# Mutating a minibinder against desumoylating isopeptidase 1

The target is desumoylating isopeptidase 1 from Xenopus laevis: METAEGPHLVRLYVYDMSRGLARRLSPVMLGKQLEGIWHTSIIVFDEEFFYGREGITSCLPGRTMLGEPDSVMELGITEVTEEIFLEYLSSLGESGFSGESYHLFDHNCNTFSNEVAQFLTGKKIPSYITELPSEVLSTPLGQALRPLLDSVQIQPAGGNIFNRQSGPS

The starting design is a 66-residue minibinder with three helices: MKKFDFAELHKILKKKSKEELFSESKEIRKEIEEMMESKNFNEDSEEFKELAQRLLFYNLVLIAYM

Here is the predicted structure of the unmutated complex.
């Protein structure tokens, strides 16, 4: 039973988009060892919060098209109330985390998770997650893909600051 | 060496839904796993490298839609 006053548990869901294959394939594919292709979300107040091209979004935990995470990390606890947190997210959506601000290498889901983790708990998420873009860009394939990925509009989200999902879609 | 087809990548980015990309990524992953289980598997083949690079691209694009 949760109270408005806290404390509230804060978790990080970590998804490996490659489902383990990056670890096996990255030496051949990139010439550099990677352990995964990371997407993350913040779990707090019984919701999963994340950021992408559609802006800041939430759903019931594990209800994205990715299903269950590959790992779950405990980030700590927060005294921040749900009301204050939602106001914070609204501000983020207006100031730097609109869908139009999304950039795969510089301003992505893991950037969001890192900012939110610091706001709620004072801790950053593990650096191997946030360092993934620089690891990819250090390779010839990453350099070749950068201009393509930088130049593409992946479908503008229209700038909604907060969306809720009811299930997979 | 056969180059990865950037015109195809543009088409993927502009025309496929996140659901299509996700479904296709699972198919690519399965194909890679089957190749890796083959007795004659050659990790240096251009076919294998091209497929692995395609999966990387799909995964990077899908992160933006998650």
């Amino acid at each position: 039973m949760e109270t408005a006053e806290g404390p509230h548990l804060v978790r990080l869901y970590v998804y490996d988009m490659s489902r383990g294959l990056a670890r096996r394939l990255s030496p051949v594919m990139l010439g550099k060892q990677l352990e995964g292709i990371w997407h993350t979300s913040i779990i707090v107040f019984d919701e999963e919060f994340f950021y992408g091209r559609e802006g800041i979004t939430s759903c019931l935990p594990g209800r994205t098209m990715l299903g269950e995470p590959d790992s779950v990390m405990e980030l700590g606890i927060t005294e921040v109330t749900e009301e204050i947190f939602l106001e914070y997210l609204s501000s983020l959506g207006e100031s730097g985390f609109s869908g139009e601000s999304y950039h795969l290498f510089d301003h992505n889901c893991n950037t969001f998770s890192n900012e939110v983790a610091q706001f709620l708990t004072g801790k950053k998420i593990p650096s191997y997650i946030t360092e993934l873009p620089s690891e990819v860009l250090s390779t010839p394939l990453g350099q070749a893909l950068r201009p393509l990925l930088d130049s593409v509009q992946i479908q503008p989200a229209g700038g909604n600051i907060f969306n809720r999902q009811s299930g997979p879609s | 060496m056969k180059k990865f087809d950037f015109a195809e990548l543009h088409k993927i980015l502009k025309k496929k839904s996140k659901e299509e990309l996700f479904s296709e990524s699972k198919e690519i992953r399965k194909e890679i796993e089957e190749m890796m289980e083959s007795k004659n598997f050659n990790e240096d083949s251009e076919e294998f490298k091209e497929l692995a690079q395609r999966l990387l691209f799909y995964n990077l694009v899908l992160i933006a839609y998650m």

The target site includes hydrophobic helical residues such as Leu25, Met29, Leu141, Leu148 and Leu149, the strand residue His39, and loops carrying Met17, Arg53, Glu54, Met65, Tyr102 and Leu104. Every structure here is computed, and every binding outcome is inferred from those models rather than measured.

## 1. E19T and A64F

Binder Glu19 grazes target Met65, while binder Ala64 rests against target Arg53 and Tyr102. Are E19T and A64F tolerated without loss of affinity?

No, predicted affinity falls, and the starting design stays. Phe64 keeps alanine's contacts and also reaches target Leu104, Val152 and Gln153. The ring may crowd this spot, though neither mutation is tested alone.

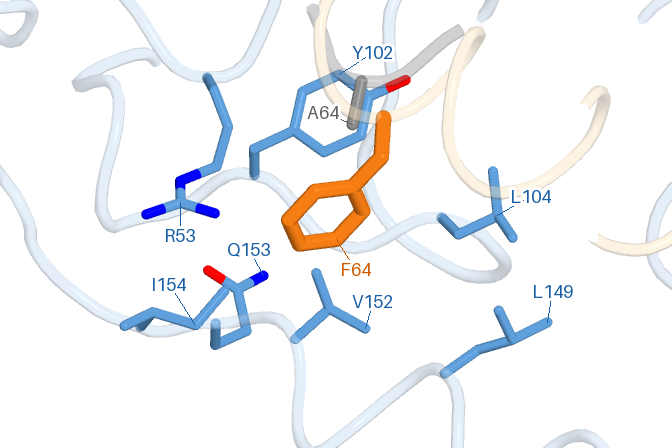
A64F, with the old side chain gray, the new one orange, and target residues including Arg53, Tyr102 and Leu104 blue. Throughout, dashed lines are the polar contacts of just the one model drawn; some don't hold up in repeat predictions, and the text doesn't count them.

## 2. K14Q, F22L and K49Q

Binder Lys14 has no lasting partner, while Phe22 and Lys49 touch target Met65 and Val28, respectively. Does the K14Q, F22L and K49Q variant retain, exceed or fall short of the binding of the best design so far?

It is predicted to fall short and is dropped. Gln14 hydrogen-bonds to the backbone of target Gln153, Leu22 still meets Met65, and Gln49 only brushes Val28. These contacts do not single out a cause.

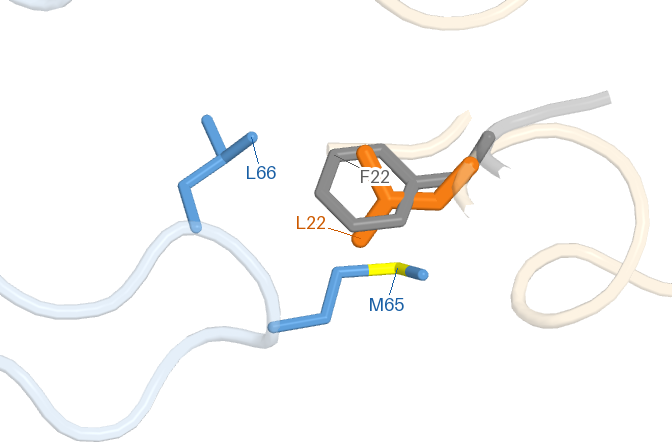
F22L beside target Met65 and Leu66.

## 3. F22I

Binder Phe22, in helix 2, lies against target Met65. Gain, loss or no change from F22I?

A large predicted loss, so phenylalanine stays. Ile22 still touches Met65, but binder Ala64 loses its backbone hydrogen bond with target Arg53 and its contact with Tyr102. Isoleucine branches close to the backbone, which may fit this helix poorly and displace the neighboring end of helix 3.

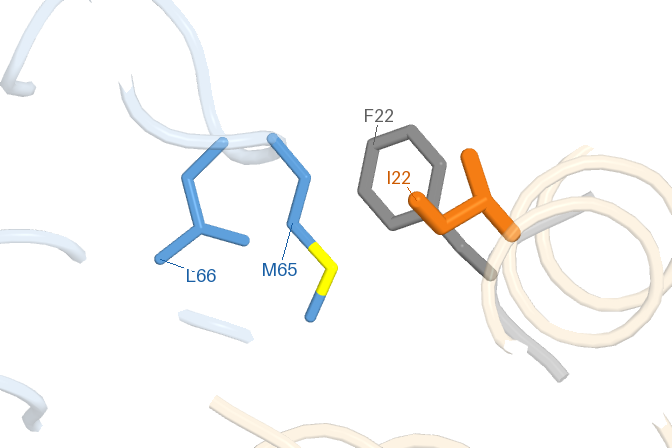
F22I near target Met65 and Leu66.

## 4. A52M

Binder Ala52, in helix 3, touches target Met29. Can you tell whether A52M improves affinity?

No, predicted affinity drops, and alanine is kept. Met52 reaches target Leu25 as well as Met29, while binder Met66 loses target Met17. The longer side chain may wedge the surfaces apart where a methyl group already fits.

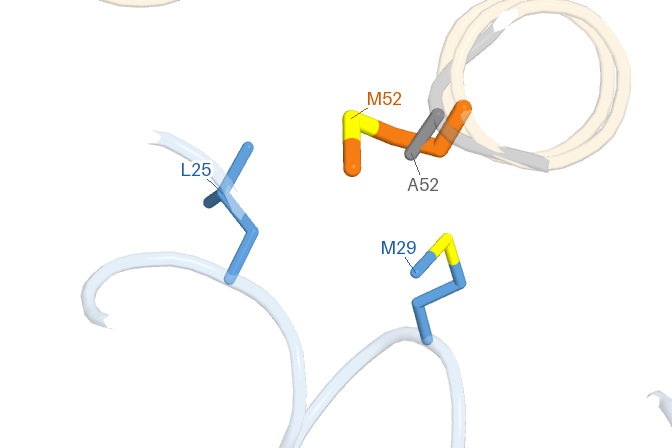
A52M with target Leu25 and Met29.

## 5. K18S and V61I

Binder Lys18 forms a salt bridge with target Glu54 and touches Met65, while binder Val61 skims target Leu149. How would you describe the impact of K18S and V61I on binding?

Most likely negligible, by prediction, and neither is kept. Ser18 trades the salt bridge for hydrogen bonds to the target backbone at Gln155 and Ala157. Ile61 nestles against target Leu149, Val152 and Ile154. Gains and losses may cancel.

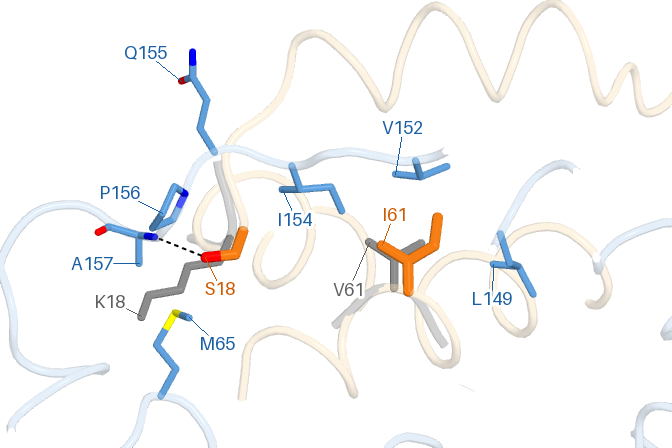
K18S and V61I with target Leu149, Val152, Gln155 and Ala157.

## 6. F22W and A64N

Binder Phe22 contacts target Met65, and binder Ala64 contacts target Arg53 and Tyr102. Are F22W and A64N tolerated without loss of affinity?

Yes, predicted affinity is about unchanged, though the pair is not carried forward. Trp22 extends to target Leu66, while Asn64 adds a hydrogen bond to Arg53 and touches target Leu104. Asparagine's modest size and polar amide may make it acceptable here.

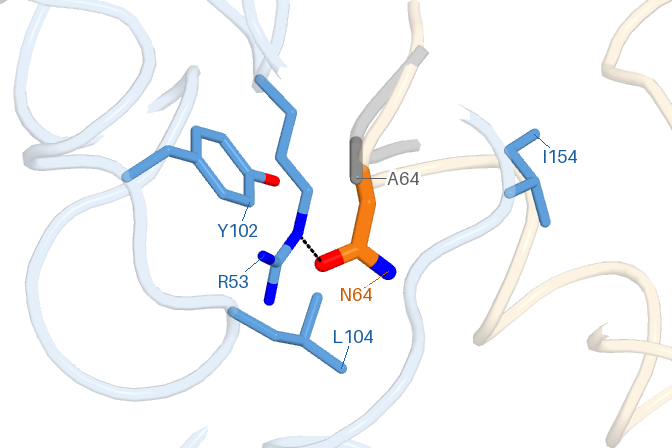
A64N among target Arg53, Tyr102 and Leu104.

## 7. K49Q and Y65M

Binder Lys49 leans on target Val28, and binder Tyr65 lightly touches target Ile154. Does the K49Q and Y65M variant retain, exceed or fall short of the binding of the best design so far?

It is predicted to retain it, and is set aside. The new methionine sits more firmly on Ile154, while Gln49 only grazes target Val28 and Met29, perhaps an even exchange.

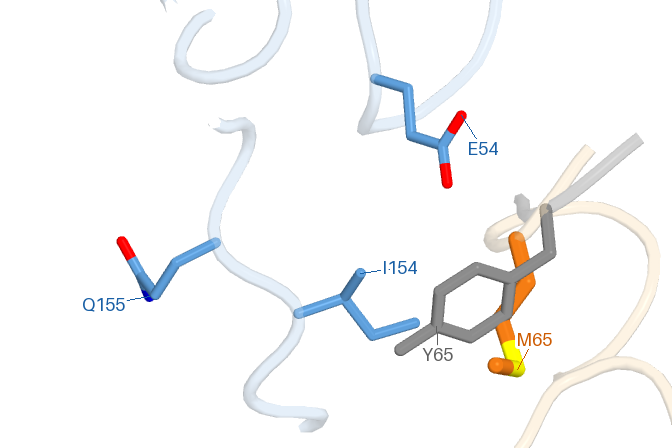
Y65M beside target Glu54, Ile154 and Gln155.

## 8. F22L and M35E

In binder helix 2, Phe22 meets target Met65, while Met35 has no regular target contact. Gain, loss or no change from F22L and M35E?

Essentially no predicted change, so neither is adopted. Leu22 keeps the Met65 contact, and Glu35 stays off the interface. Leucine branches farther from the backbone than isoleucine, which may explain why this variant fares better than F22I.

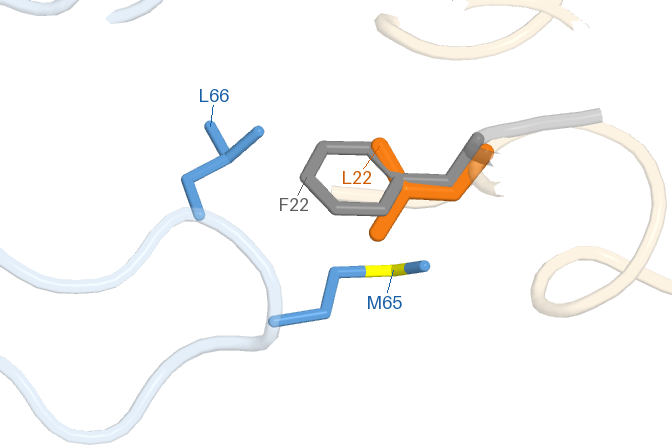
F22L with target Met65 and Leu66.

## 9. M66Q

The binder's terminal Met66 lies among target Met17, His39, Met65 and Leu66. Would you say that M66Q improves affinity?

No, predicted affinity is steady, and methionine remains. Gln66 keeps His39 and Leu66, gives up both target methionines, and picks up target Phe50. This position seems to accept a polar side chain of similar length.

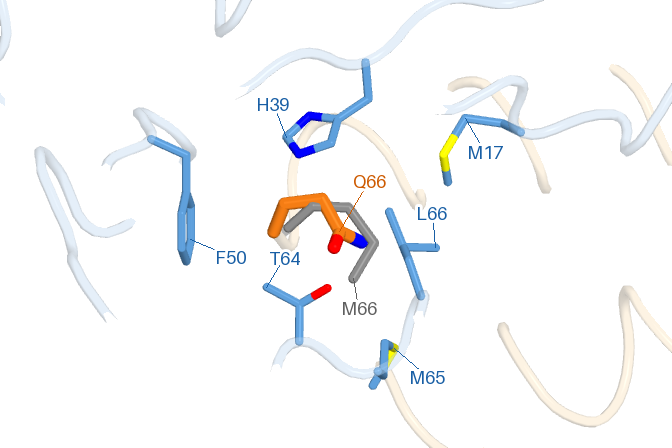
M66Q among target His39, Phe50 and Leu66.

## 10. E19Y and M66W

Binder Glu19 brushes target Met65, and binder Met66 touches target Met17, His39, Met65 and Leu66. How would you describe the impact of E19Y and M66W?

Probably negligible for predicted binding, so both are left behind. Tyr19 settles against Met65. Trp66 exchanges Met17 for target Thr64, and its backbone hydrogen-bonds to His39. There appears to be room for the rings, but no net reward.

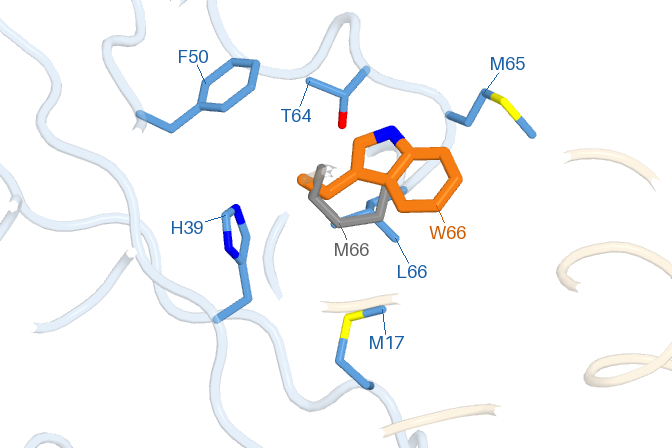
M66W beside target His39, Thr64, Met65 and Leu66.

## 11. F57W and A64L

In binder helix 3, Phe57 rests on target Leu148 and Leu149, and Ala64 on target Arg53 and Tyr102. Are F57W and A64L tolerated without loss of affinity?

No, predicted affinity falls sharply, and the variant is discarded. The binder cannot be placed reliably on the target, so its new contacts are unknown. Enlarging two interface residues may keep the helix from seating, but their effects cannot be separated.

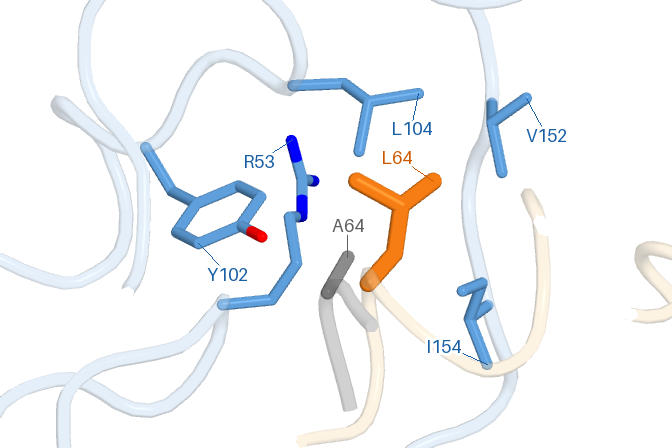
A64L with target Arg53, Tyr102 and Leu104.

## 12. A7P and L60F

Binder Ala7 has no consistent target contact, while binder Leu60 touches target Leu104 and Leu149. Does the A7P and L60F variant retain, exceed or fall short of the binding of the best design so far?

It is predicted to exceed it, and both mutations are carried forward. Phe60 keeps both leucines and adds target Ile37 and Val136, while Pro7 grazes target Leu148. The ring plausibly fills a hydrophobic hollow more completely, although proline may contribute too.

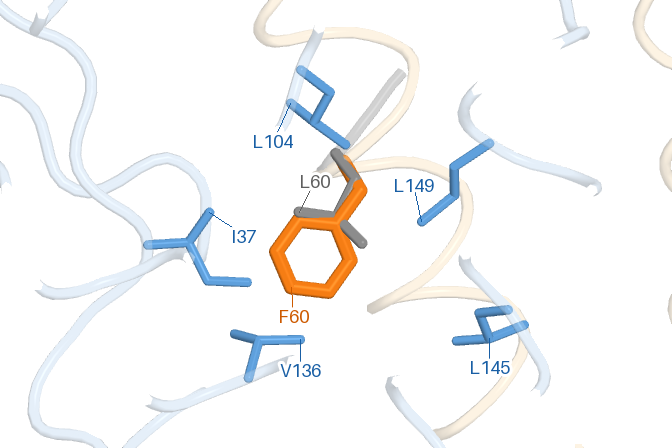
L60F among target Ile37, Leu104, Val136 and Leu149.

## 13. K18M, I32W and F60Y

Binder Lys18 pairs with target Glu54, binder Ile32 touches target Leu25, and binder Phe60 lies among target Ile37, Leu104, Val136 and Leu149. Gain, loss or no change from K18M, I32W and F60Y?

A large predicted loss, and none is kept. No trustworthy model of the complex emerges. Burying tyrosine's hydroxyl among nonpolar residues could be costly, as could tryptophan's bulk or the loss of lysine's charge.

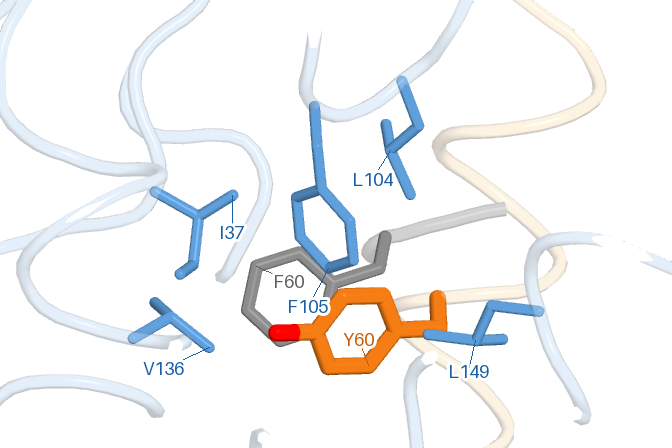
F60Y with target Ile37, Leu104, Val136 and Leu149.

## 14. S17T

Binder Ser17, in the loop between helices 1 and 2, skims target Ile154 and Gln155. Can you tell whether S17T improves affinity?

Yes, predicted affinity improves slightly, making this the best design so far. Thr17 rests against Gln155, and binder His10 gains a hydrogen bond to the backbone of target Val152. The added methyl group may help the two loops fit together.

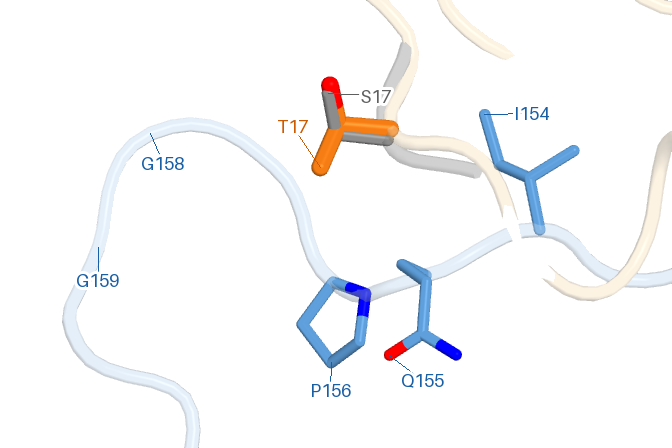
S17T beside target Ile154, Gln155 and Pro156.

## 15. K14Q and D44Y

Binder Lys14 now grazes target Gln153, Ile154 and Gln155, while binder Asp44 has no lasting partner. How would you describe the impact of K14Q and D44Y?

Most likely slightly positive for predicted binding, and both are kept. Gln14 lies against target Val152 and Gln153, hydrogen-bonds to the Gln153 backbone, and bonds through its own backbone to Gln155. Tyr44 stays off the interface. Glutamine's amide seems to suit this loop, but K14Q is never tested alone and also appears in variant 2, which fares worse.

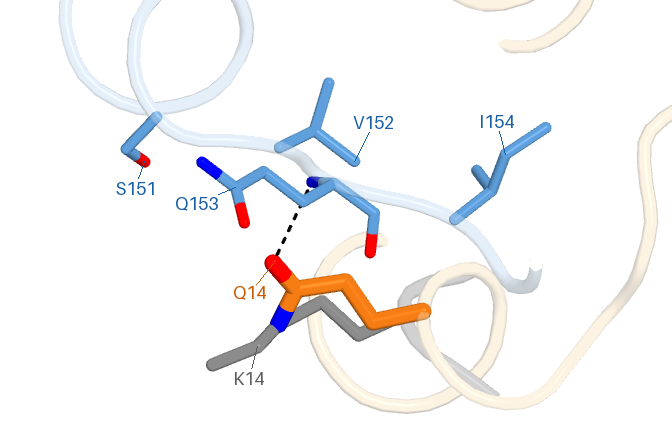
K14Q alongside target Val152, Gln153 and Ile154.

## 16. R54K and N59S

In binder helix 3, Arg54 has no persistent target contact, and Asn59 touches target Met17. Are R54K and N59S tolerated without loss of affinity?

Yes, predicted affinity holds about level, and the best design so far stands. Ser59 meets target Ile37 instead, and Lys54 remains unengaged. One modest contact apparently replaces another.

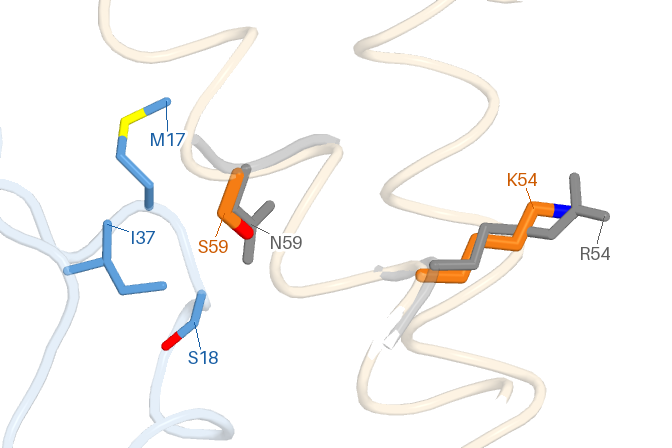
N59S and R54K with target Met17, Ser18 and Ile37.

## 17. K2I, F4V and E8K

Lys2, Phe4 and Glu8, near the binder's amino terminus, make no sustained target contact. Does the K2I, F4V and E8K variant retain, exceed or fall short of the binding of the best design so far?

It is predicted to exceed it slightly, and all three are adopted. Only Ile2 engages the target, at Leu141. It may extend the hydrophobic interface, though indirect help from the other two cannot be excluded.

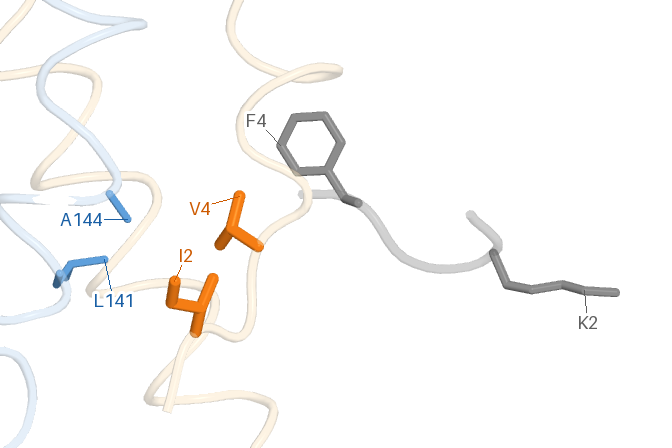
K2I and F4V near target Leu141 and Ala144, with the old binder laid onto the new pose.

## 18. A64Y

Binder Ala64 touches target Arg53 and Tyr102 and shares a backbone hydrogen bond with Arg53. Gain, loss or no change from A64Y?

A large predicted loss, so alanine stays. Tyr64 adds contacts with target His103, Leu104 and Val152, but the backbone bond disappears, and binder His10 and Gln14 lose their hold on Val152. The ring probably makes room for itself at the expense of the surrounding interface.

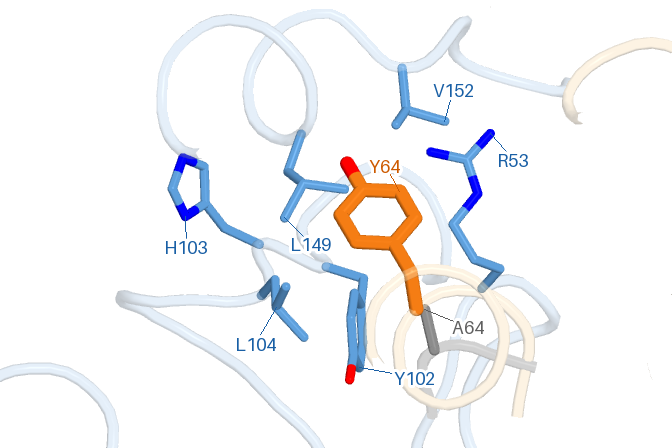
A64Y among target Arg53, Tyr102, His103, Leu104 and Val152.

## What this target wants from a binder

The overall best design is variant 17: MIKVDFPKLHKILQKKTKEELFSESKEIRKEIEEMMESKNFNEYSEEFKELAQRLLFYNFVLIAYM

It carries K2I, F4V, A7P, E8K, K14Q, S17T, D44Y and L60F. It is predicted to bind far better than the starting design, and its interface is modelled with confidence.

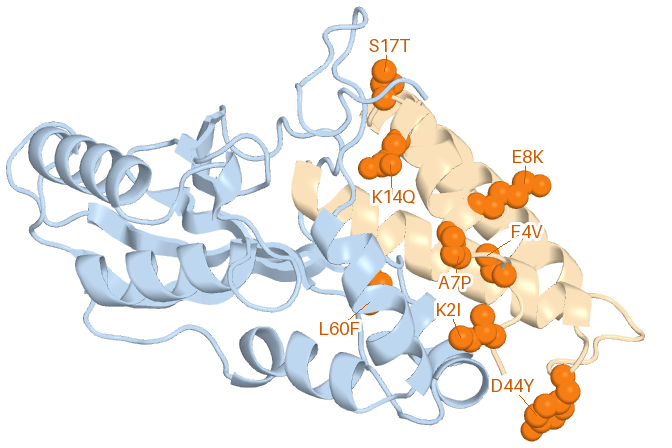
The whole final complex, with the target pale blue, the binder pale orange, and side chains that differ from the start as orange spheres.

The predictions favor a hydrophobic face on binder helix 3. Phe57 covers target Leu145, Leu148 and Leu149, while Phe60 reaches target Ile37, Leu104, Val136 and Leu149. Variants containing F57W or F60Y fare far worse, though both carry other mutations. On the same helix, alanine is favored at positions 52 and 64. Asparagine at 64 is tolerated alongside F22W, but every variant with leucine or an aromatic ring there loses ground.

At binder position 22, beside target Met65, the predictions support phenylalanine, allow leucine or tryptophan in some combinations, and argue against isoleucine. Position 66 accepts varied side chains, and the salt bridge from binder Lys18 appears replaceable when other contacts compensate.

Smaller predicted gains come at the binder's edges, from threonine at 17 and from variants that offer glutamine at 14 to the target's loop backbone or isoleucine at 2 to target Leu141. Overall, the predictions favor filling hydrophobic space while avoiding extra bulk where the binder already sits close to the target.